Nanobody substitutions against a Deinococcus acetyltransferase domain

The surface covered here combines a beta strand, a helix and nearby loops of an N-acetyltransferase domain-containing protein from Deinococcus. All structures and outcomes are computed, so even plausible effects on binding remain predictions.

Target sequence, possibly one domain of the protein: MYVGFLASTQGGEVVAGAGLLVLEWGPSRGDPQPYRARVVNIWTHPDWRRQGLAREGVLACLDAARQRGVTRLSLGTTAAAQGLYASLGFRGSATEMTLVL

Starting nanobody: QVQLQESGGGLVQAGGSLRLSCAASGSTSGIRRMGWYRQAPGKQRELVAAINSEGDTDYANSVKGRFTISRDNAANTVYLQMNSLKPEDTAVYYCNVLVRVRRFEFTIYWGQGTQVTVSS

Backbone model:
């Protein structure tokens, strides 16, 4: 399931977005509820940066996750965005592995 | 809808001070961030200062230490105290608000602008 968030100017130009992907993960050790979420598609038009749009998009994603009873979220980050996500309570992990096929 | 009313601009000598105000009215319960942008002739509009609903502030490097943003939450009003003004601060200053208008939707509102002119 995907939930999208958009920010627009009064003229209707879309200048920022955020997304929440809700996944059926299944029950896991220490967490019997079967859902997890991933914050995705955080973007801000370059001319509109430093207006807090990314922060508000992530907060909206967190709120949507909480309303669905989701207790665990993840995201991928750039070096530039790590400070924002850390300020919102995200912590890094050394245990994620990826494979490009 | 949100309406914005700016005040406090004008002509001032270099080294002087001005205080800008921007009052928000209408559907203000969704306001997430209020701030100030400026645009000098022939230049792009740039951030000056902003404050979010949690009180976190953001300043352009060129104004740090000289300008202070503050907010009156009860009146939905943002203030910009501008001290030690320089001729390069001359611009039209625009009030800006970010509002959550729906569960999944944000809108950005702009004021009409107020002229600040700093003479040497």
């Amino acid at each position: 399931m995907y939930v999208g968030f958009l920010a627009s100017t009064q003229g209707g130009e879309v200048v920022a977005g955020a997304g929440l992907l809700v996944l059926e993960w299944g029950p896991s050790r220490g967490d019997p509820q079967p859902y997890r979420a991933r914050v995705v598609n955080i973007w801000t038009h370059p001319d509109w940066r430093r207006q807090g749009l990314a922060r508000e998009g992530v907060l909206a994603c967190l709120d949507a996750a909480r309303q669905r009873g989701v207790t665990r979220l993840s995201l991928g980050t750039t070096a530039a965005a790590q400070g924002l996500y850390a300020s919102l309570g995200f912590r890094g992990s050394a245990t994620e592995m990826t494979l490009v096929l | 809808q949100v309406q914005l009313q700016e005040s406090g601009g004008g002509l001032v000598q270099a080294g002087g001070s001005l205080r800008l105000s921007c009052a928000a009215s209408g559907s203000t319960s969704g306001i997430r961030r209020m701030g100030w942008y400026r645009q000098a002739p022939g230049k792009q509009r740039e951030l000056v200062a902003a404050i979010n609903s949690e009180g976190d502030t953001d300043y352009a490097n060129s104004v740090k230490g000289r300008f202070t943003i503050s907010r009156d939450n009860a009146a939905n009003t943002v203030y910009l105290q501008m001290n030690s003004l320089k001729p390069e601060d001359t611009a039209v200053y625009y009030c800006n608000v970010l509002v959550r208008v729906r569960r999944f939707e944000f809108t950005i509102y702009w004021g009409q602008g107020t002229q600040v002119t700093v003479s040497s």

Numbering is sequential along each chain, rather than by an antibody scheme. Every substitution is in the binder, and each trial modifies the running best and is compared with it. The starting design has no reliable placement on the target.

What does p.Phe106Val/p.Ile108Tyr do in CDR3, where neither residue has a defined contact yet? The variant ranks lower and is dropped. It too lacks a dependable pose, so contacts offer no explanation.

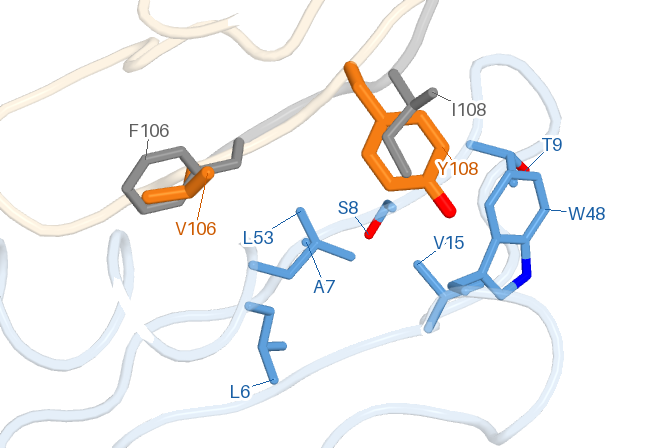
Close-up of p.Phe106Val/p.Ile108Tyr with target Leu6, Ala7, Ser8 and Trp48; old side chains are gray, new ones orange and target residues blue. These views use one predicted model apiece and draw its polar contacts as dashes; the text goes by what most predictions agree on, which may be fewer bonds.

How does p.Arg33Ile/p.Arg103Tyr/p.Glu105Leu fare, replacing charged CDR1 and CDR3 residues that have no established partners? It is far more likely to bind, by the model, and becomes the running best. Ile33 rests against target Gly52 and Glu56, Leu105 meets target Leu6, and Tyr103 lies on target Phe5 while hydrogen-bonding to Gln67. Uncharged side chains probably suit these partly nonpolar patches, though no single substitution can take the credit.

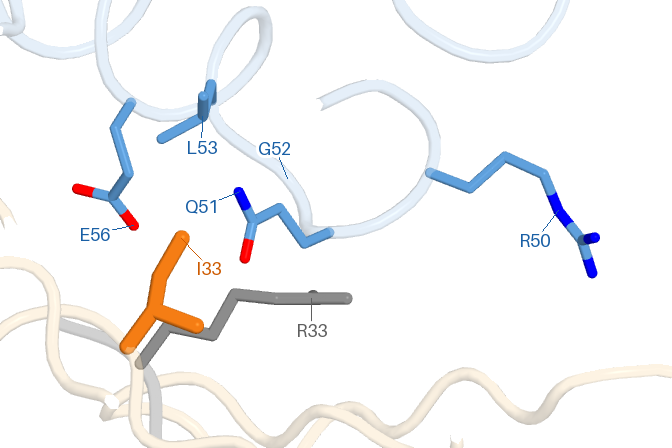
Close-up of p.Arg33Ile with target Gln51, Gly52 and Glu56.

What follows from p.Leu105Lys, at the CDR3 residue lying against target Leu6? It is predicted to weaken binding, and leucine stays. Lysine only grazes Leu6, and binder Tyr103 leaves target Phe5, although binder Phe104 gains contact with target Val3 and Phe5. A charged, flexible chain seems a poor partner for leucine.

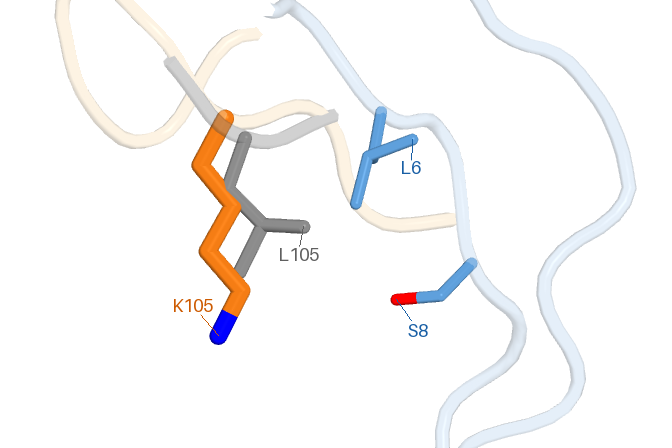
Close-up of p.Leu105Lys with target Leu6 and Ser8.

In CDR3, Tyr103 touches target Phe5 and hydrogen-bonds to Gln67, while Ile108 pairs its backbone with target Ser8 and leans on Trp48. What does p.Tyr103Phe/p.Ile108Leu bring? The pair ranks higher and is carried forward. Phe103 gives up the hydrogen bond but nestles against target Phe5, Ala64 and Gln67. Leu108 keeps the contacts of isoleucine, and binder Phe104 reaches target Val3 and Phe5. Better nonpolar packing may outweigh the lost bond, but the two substitutions cannot be separated.

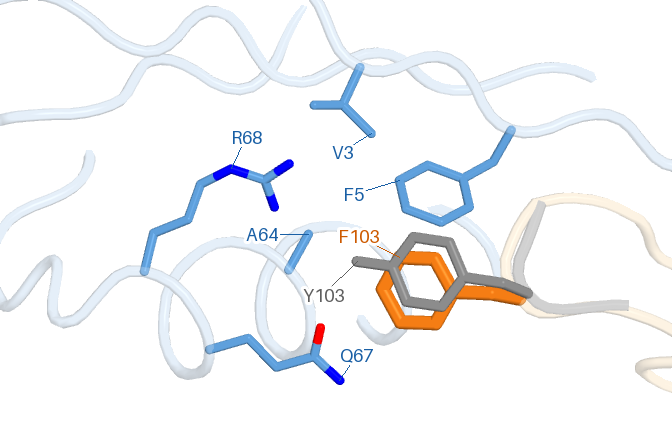
Close-up of p.Tyr103Phe with target Phe5, Ala64 and Gln67.

What happens with p.Leu98Pro, where the CDR3 leucine sits against Leu53 and Glu56 of the target helix? The design ranks far lower, so Leu98 remains. No reliable pose survives. Proline has less reach and lacks a backbone NH, so it may both remove packing and distort the base of the loop.

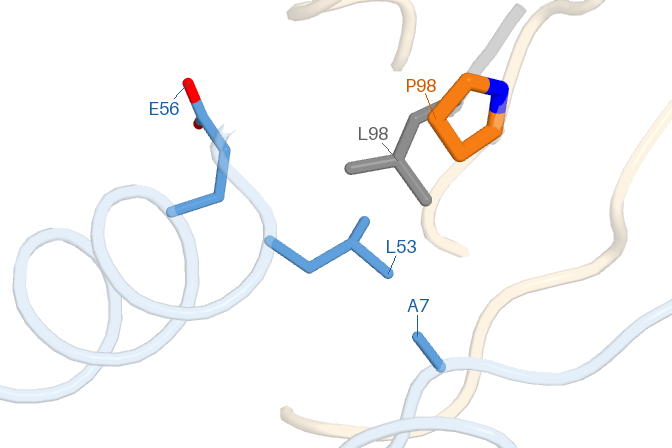
Close-up of p.Leu98Pro, laid onto the earlier design's pose, with target Ala7, Leu53 and Glu56.

How does p.Leu105Met compare, again at the contact with target Leu6? By the model it is less likely to bind, and it is set aside. Methionine still rests on Leu6, so the contacts do not explain the drop. Since lysine also fell short, leucine's branched, less flexible shape may matter.

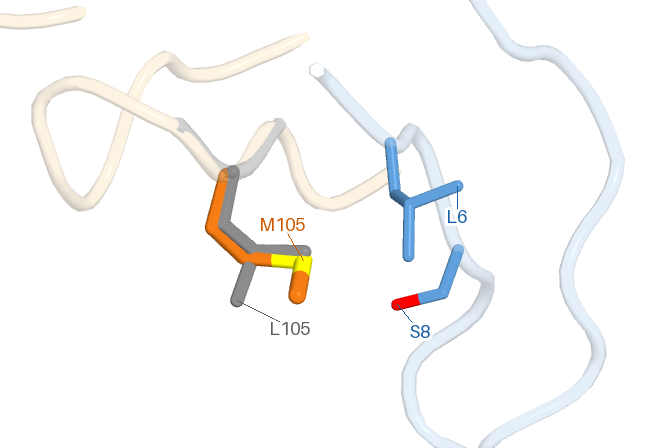
Close-up of p.Leu105Met with target Leu6 and Ser8.

Arg100 in CDR3 lies on target Ala60 and forms a salt bridge with Asp63. What is the effect of p.Arg100Lys? Binding is predicted to weaken greatly, and arginine is retained. The variant cannot be placed with confidence. Positive charge alone appears insufficient: arginine's longer reach and flat guanidinium group may be needed to engage the aspartate.

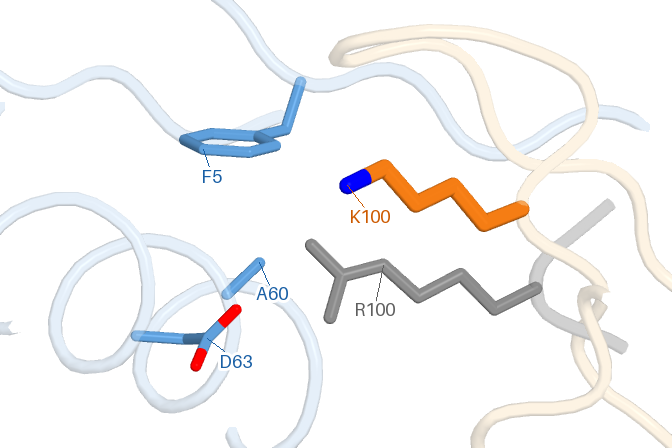
Close-up of p.Arg100Lys with target Phe5, Ala60 and Asp63.

What about p.Phe104Asp, at a CDR3 residue that covers target Val3 and Phe5 and makes a backbone hydrogen bond with Leu6? It ranks higher and becomes the running best. Asp104 keeps only the backbone bond, and binder Phe103 loses touch with target Gln67. These losses do not explain the gain; perhaps aspartate, common in turns, favors the loop's bound shape.

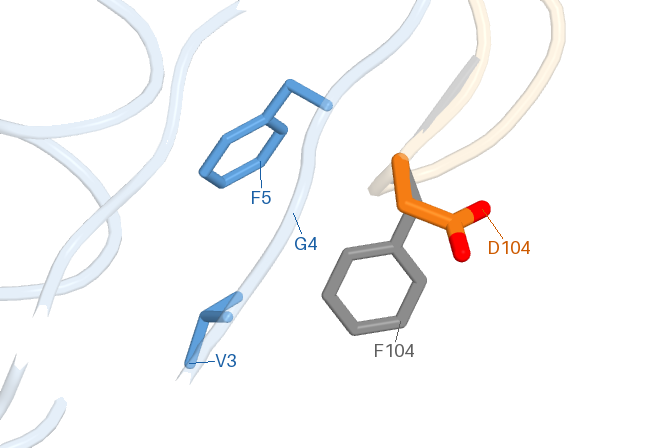
Close-up of p.Phe104Asp with target Val3, Gly4 and Phe5.

Where does p.Tyr109Val leave the design, given that this CDR3 tyrosine rests on target Gln10? Its rank is about the same, and tyrosine stays. Valine also touches Gln10, though binder Thr107 no longer does. An aromatic ring seems unnecessary beside this polar loop residue.

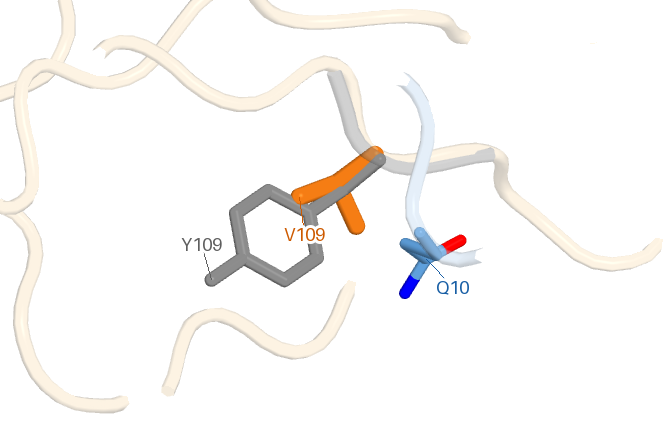
Close-up of p.Tyr109Val with target Gln10.

Asn52 in CDR2 brushes target Arg55 and Glu56, and Thr107 in CDR3 contacts target Gln10. What comes of p.Asn52Glu/p.Thr107His? The variant is much less likely to bind, by the model, and is discarded. Glu52 forms a salt bridge with Arg55 but also sits near the like charge of Glu56. His107 leaves Gln10 and just grazes target Ser8. Repulsion, lost packing or both could be responsible.

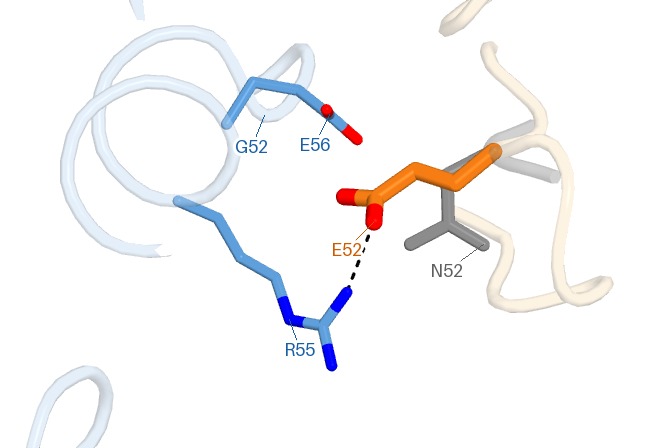
Close-up of p.Asn52Glu with target Gly52, Arg55 and Glu56.

What does p.Asn96Gly do at the base of CDR3, where asparagine lightly touches target Trp48 and Gln51? It ranks far lower and is not kept. Gly96 has no lasting contact, and binder Leu47 and Tyr59 lose their hold on target Arg50. Binder Leu108 gains packing on target Thr9 and a backbone bond with Gln10. This rearrangement suggests that Asn96 helps position the surrounding interface.

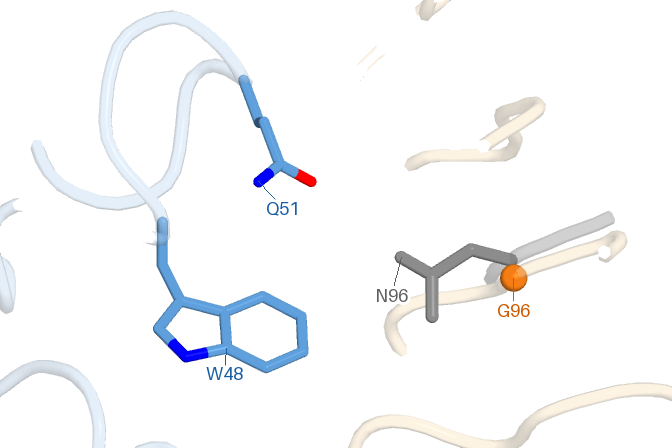
Close-up of p.Asn96Gly with target Trp48 and Gln51.

Phe106 pairs its backbone with target Leu6 and Ser8 and lies against Ala7 and Ala60, while Leu108 bonds to target Ser8 and touches Trp48. How does p.Phe106Arg/p.Leu108Ile perform in CDR3? It is predicted to weaken binding sharply, and the running best stands. Ile108 preserves the contacts of leucine. Arg106 keeps the backbone bonds and Ala7 but loses Ala60, and binder Arg100 loses its salt bridge with target Asp63. A charge between alanines is a plausible cause, though the isoleucine may contribute.

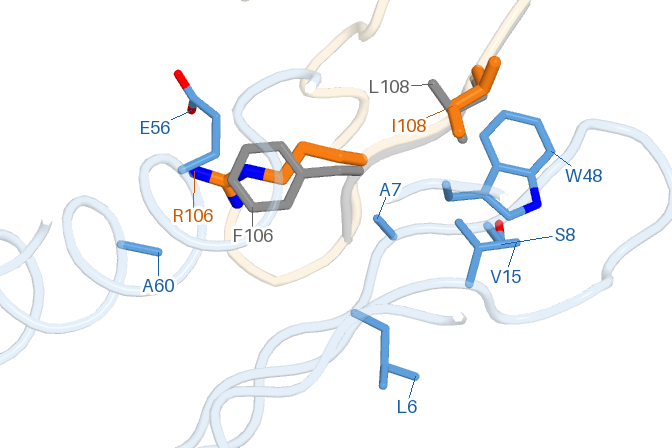
Close-up of p.Phe106Arg/p.Leu108Ile with target Ala7, Ser8, Trp48 and Ala60.

What results from p.Asn52Tyr, at the CDR2 residue that skims target Arg55 and Glu56? The design ranks lower, so asparagine remains. Tyrosine settles on Arg55, and binder Leu108 gains target Leu53. However, binder Glu54 approaches the like charge of target Glu56, binder Leu47 leaves target Arg50 and Gln51, and binder Ala50 also leaves Gln51. A larger side chain here may push CDR2 out of position.

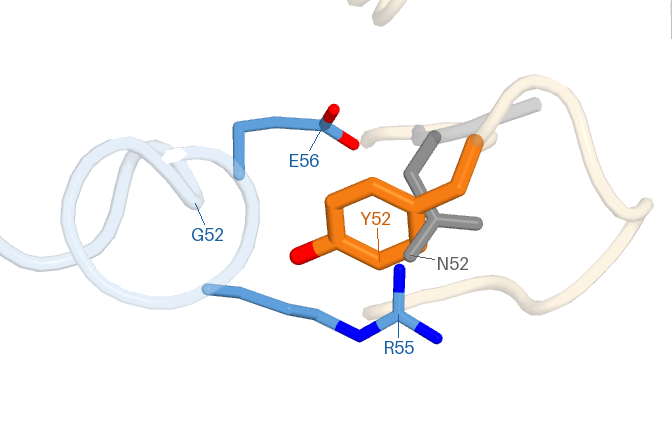
Close-up of p.Asn52Tyr with target Gly52, Arg55 and Glu56.

What is the outcome of p.Phe106Leu alone, where the ring contacts target Ala7 and Ala60? The model makes it far less likely to bind, and phenylalanine stays. Leucine retains the backbone bonds and Ala7 but, like arginine, misses Ala60. Binder Arg100 now touches that alanine, while binder Phe103 comes off target Phe5. Hydrophobicity alone seems inadequate; the broad ring probably fills the space between strand and helix.

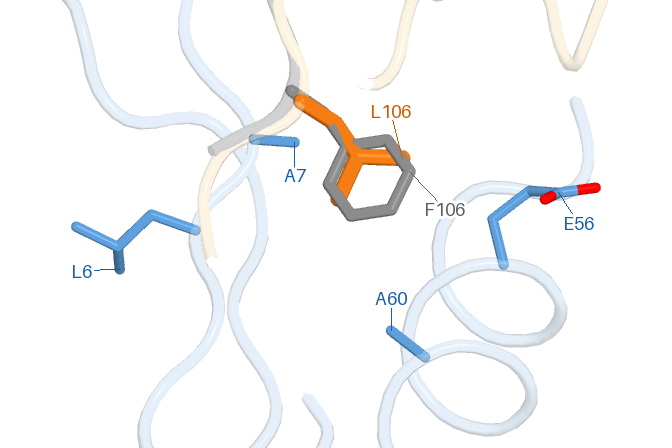
Close-up of p.Phe106Leu with target Leu6, Ala7 and Ala60.

Asp58 in CDR2 forms a salt bridge with target Arg50, and Tyr109 rests on target Gln10. What does p.Asp58Gly/p.Tyr109His change? Predicted binding is essentially unchanged, and neither substitution is adopted. Gly58 makes no stable contact. His109 both touches and hydrogen-bonds to Gln10, which binder Thr107 leaves. Either the salt bridge adds little or the new bond offsets its loss.

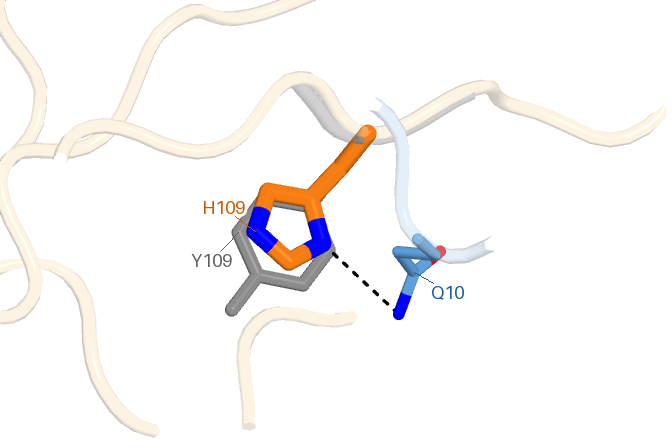
Close-up of p.Tyr109His with target Gln10.

How does p.Ile33Ser/p.Leu108Val/p.Tyr109Ile do, when Ile33 covers target Gly52 and Glu56, Leu108 engages target Ser8 and Trp48, and Tyr109 meets target Gln10? It ranks much lower and is dropped. Val108 and Ile109 keep the same partners, while Ser33 trades its packing for a hydrogen bond to the backbone of target Gln51. Binder Leu47 and Ala50 lose Gln51, and binder Arg100 loses its bridge to target Asp63. Reduced nonpolar bulk at position 33 is a likely contributor, although it is not isolated.

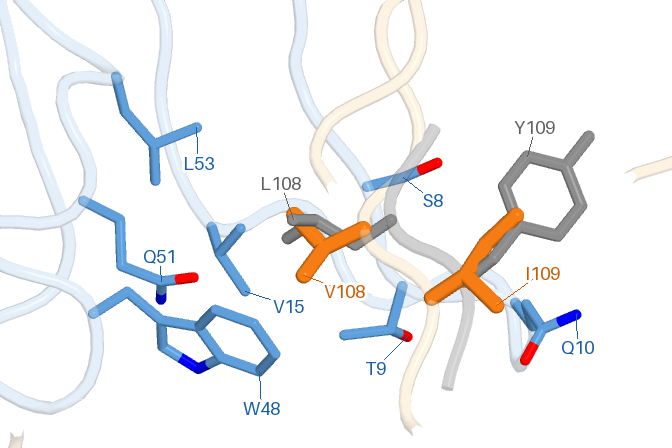
Close-up of p.Leu108Val/p.Tyr109Ile with target Ser8, Gln10 and Trp48.

Arg32 in CDR1 lies against target Glu56 and forms a salt bridge with it, and Thr107 touches target Gln10. What does p.Arg32Phe/p.Thr107Ile produce? A large weakening of binding is predicted, so both original residues stay. The variant has no dependable pose. Phenylalanine cannot balance the glutamate's charge, but both trials that replace Thr107 fare badly, so either substitution could be at fault.

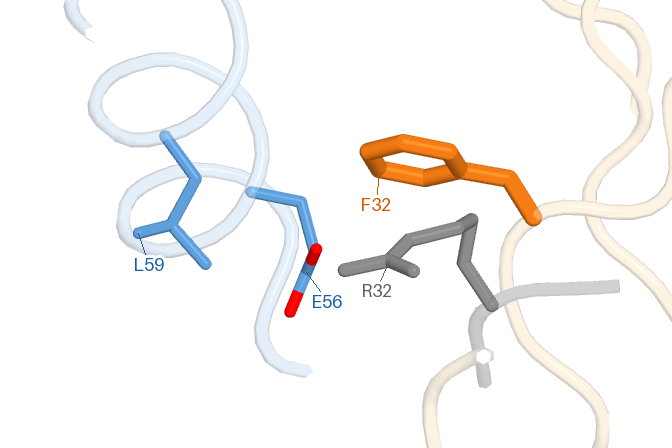
Close-up of p.Arg32Phe with target Glu56 and Leu59.

What is the effect of p.Ala50Pro, where the CDR2 alanine contacts target Gln51? The variant is more likely to bind, by the model, and is carried forward. Proline keeps that contact, while binder Tyr37 stops packing against Gln51 but has a hydrogen bond to it. The contacts do not clearly explain the gain; the ring may stiffen the start of CDR2 in a suitable shape.

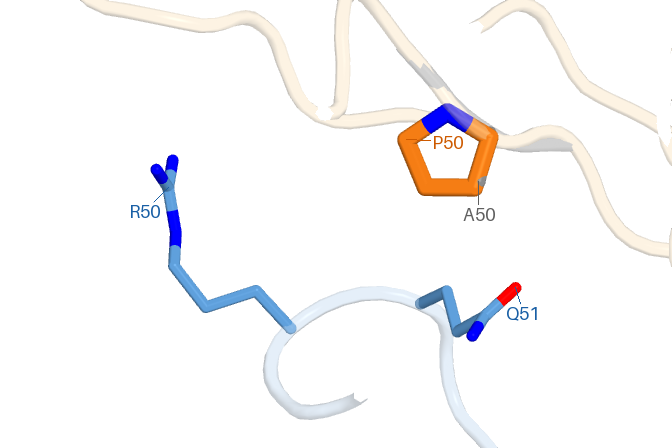
Close-up of p.Ala50Pro with target Arg50 and Gln51.

That design is the overall best, ranking far higher than the start, with a confidently predicted interface. It carries p.Arg33Ile/p.Ala50Pro/p.Arg103Phe/p.Phe104Asp/p.Glu105Leu/p.Ile108Leu.

Final nanobody: QVQLQESGGGLVQAGGSLRLSCAASGSTSGIRIMGWYRQAPGKQRELVAPINSEGDTDYANSVKGRFTISRDNAANTVYLQMNSLKPEDTAVYYCNVLVRVRFDLFTLYWGQGTQVTVSS

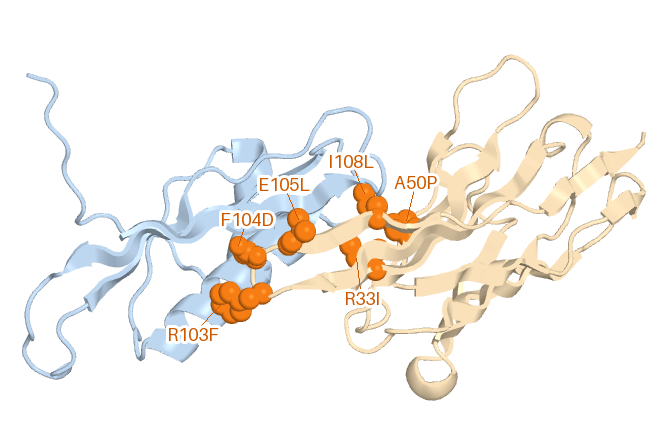
The whole final complex, with the target pale blue, the binder pale orange and side chains that differ from the start as orange spheres.

The predictions favor a CDR3 whose backbone at positions 104, 106 and 108 pairs with target Leu6 and Ser8. Nonpolar side chains surround that pairing: binder Phe103 on target Phe5 and Ala64, Leu105 on target Leu6, Phe106 between target Ala7 and Ala60, and Leu108 on target Trp48. Position 104 does better with aspartate than with phenylalanine.

Along the target helix, they favor binder Leu98 against Leu53 and binder Arg100 opposite Asp63. Binder Ile33 and Arg32 supply packing and positive charge at target Glu56, though their support comes from combined substitutions. Near target Gln51, proline is preferred at binder position 50 and asparagine at 96. Binder position 109 tolerates variety, and Asp58 may be dispensable.

The predictions argue against proline at binder position 98, lysine at 100, lysine or methionine at 105, glycine at 96, extra bulk at 52 and loss of the ring at 106. Here, preserving charge or hydrophobicity alone does not ensure that predicted binding is preserved.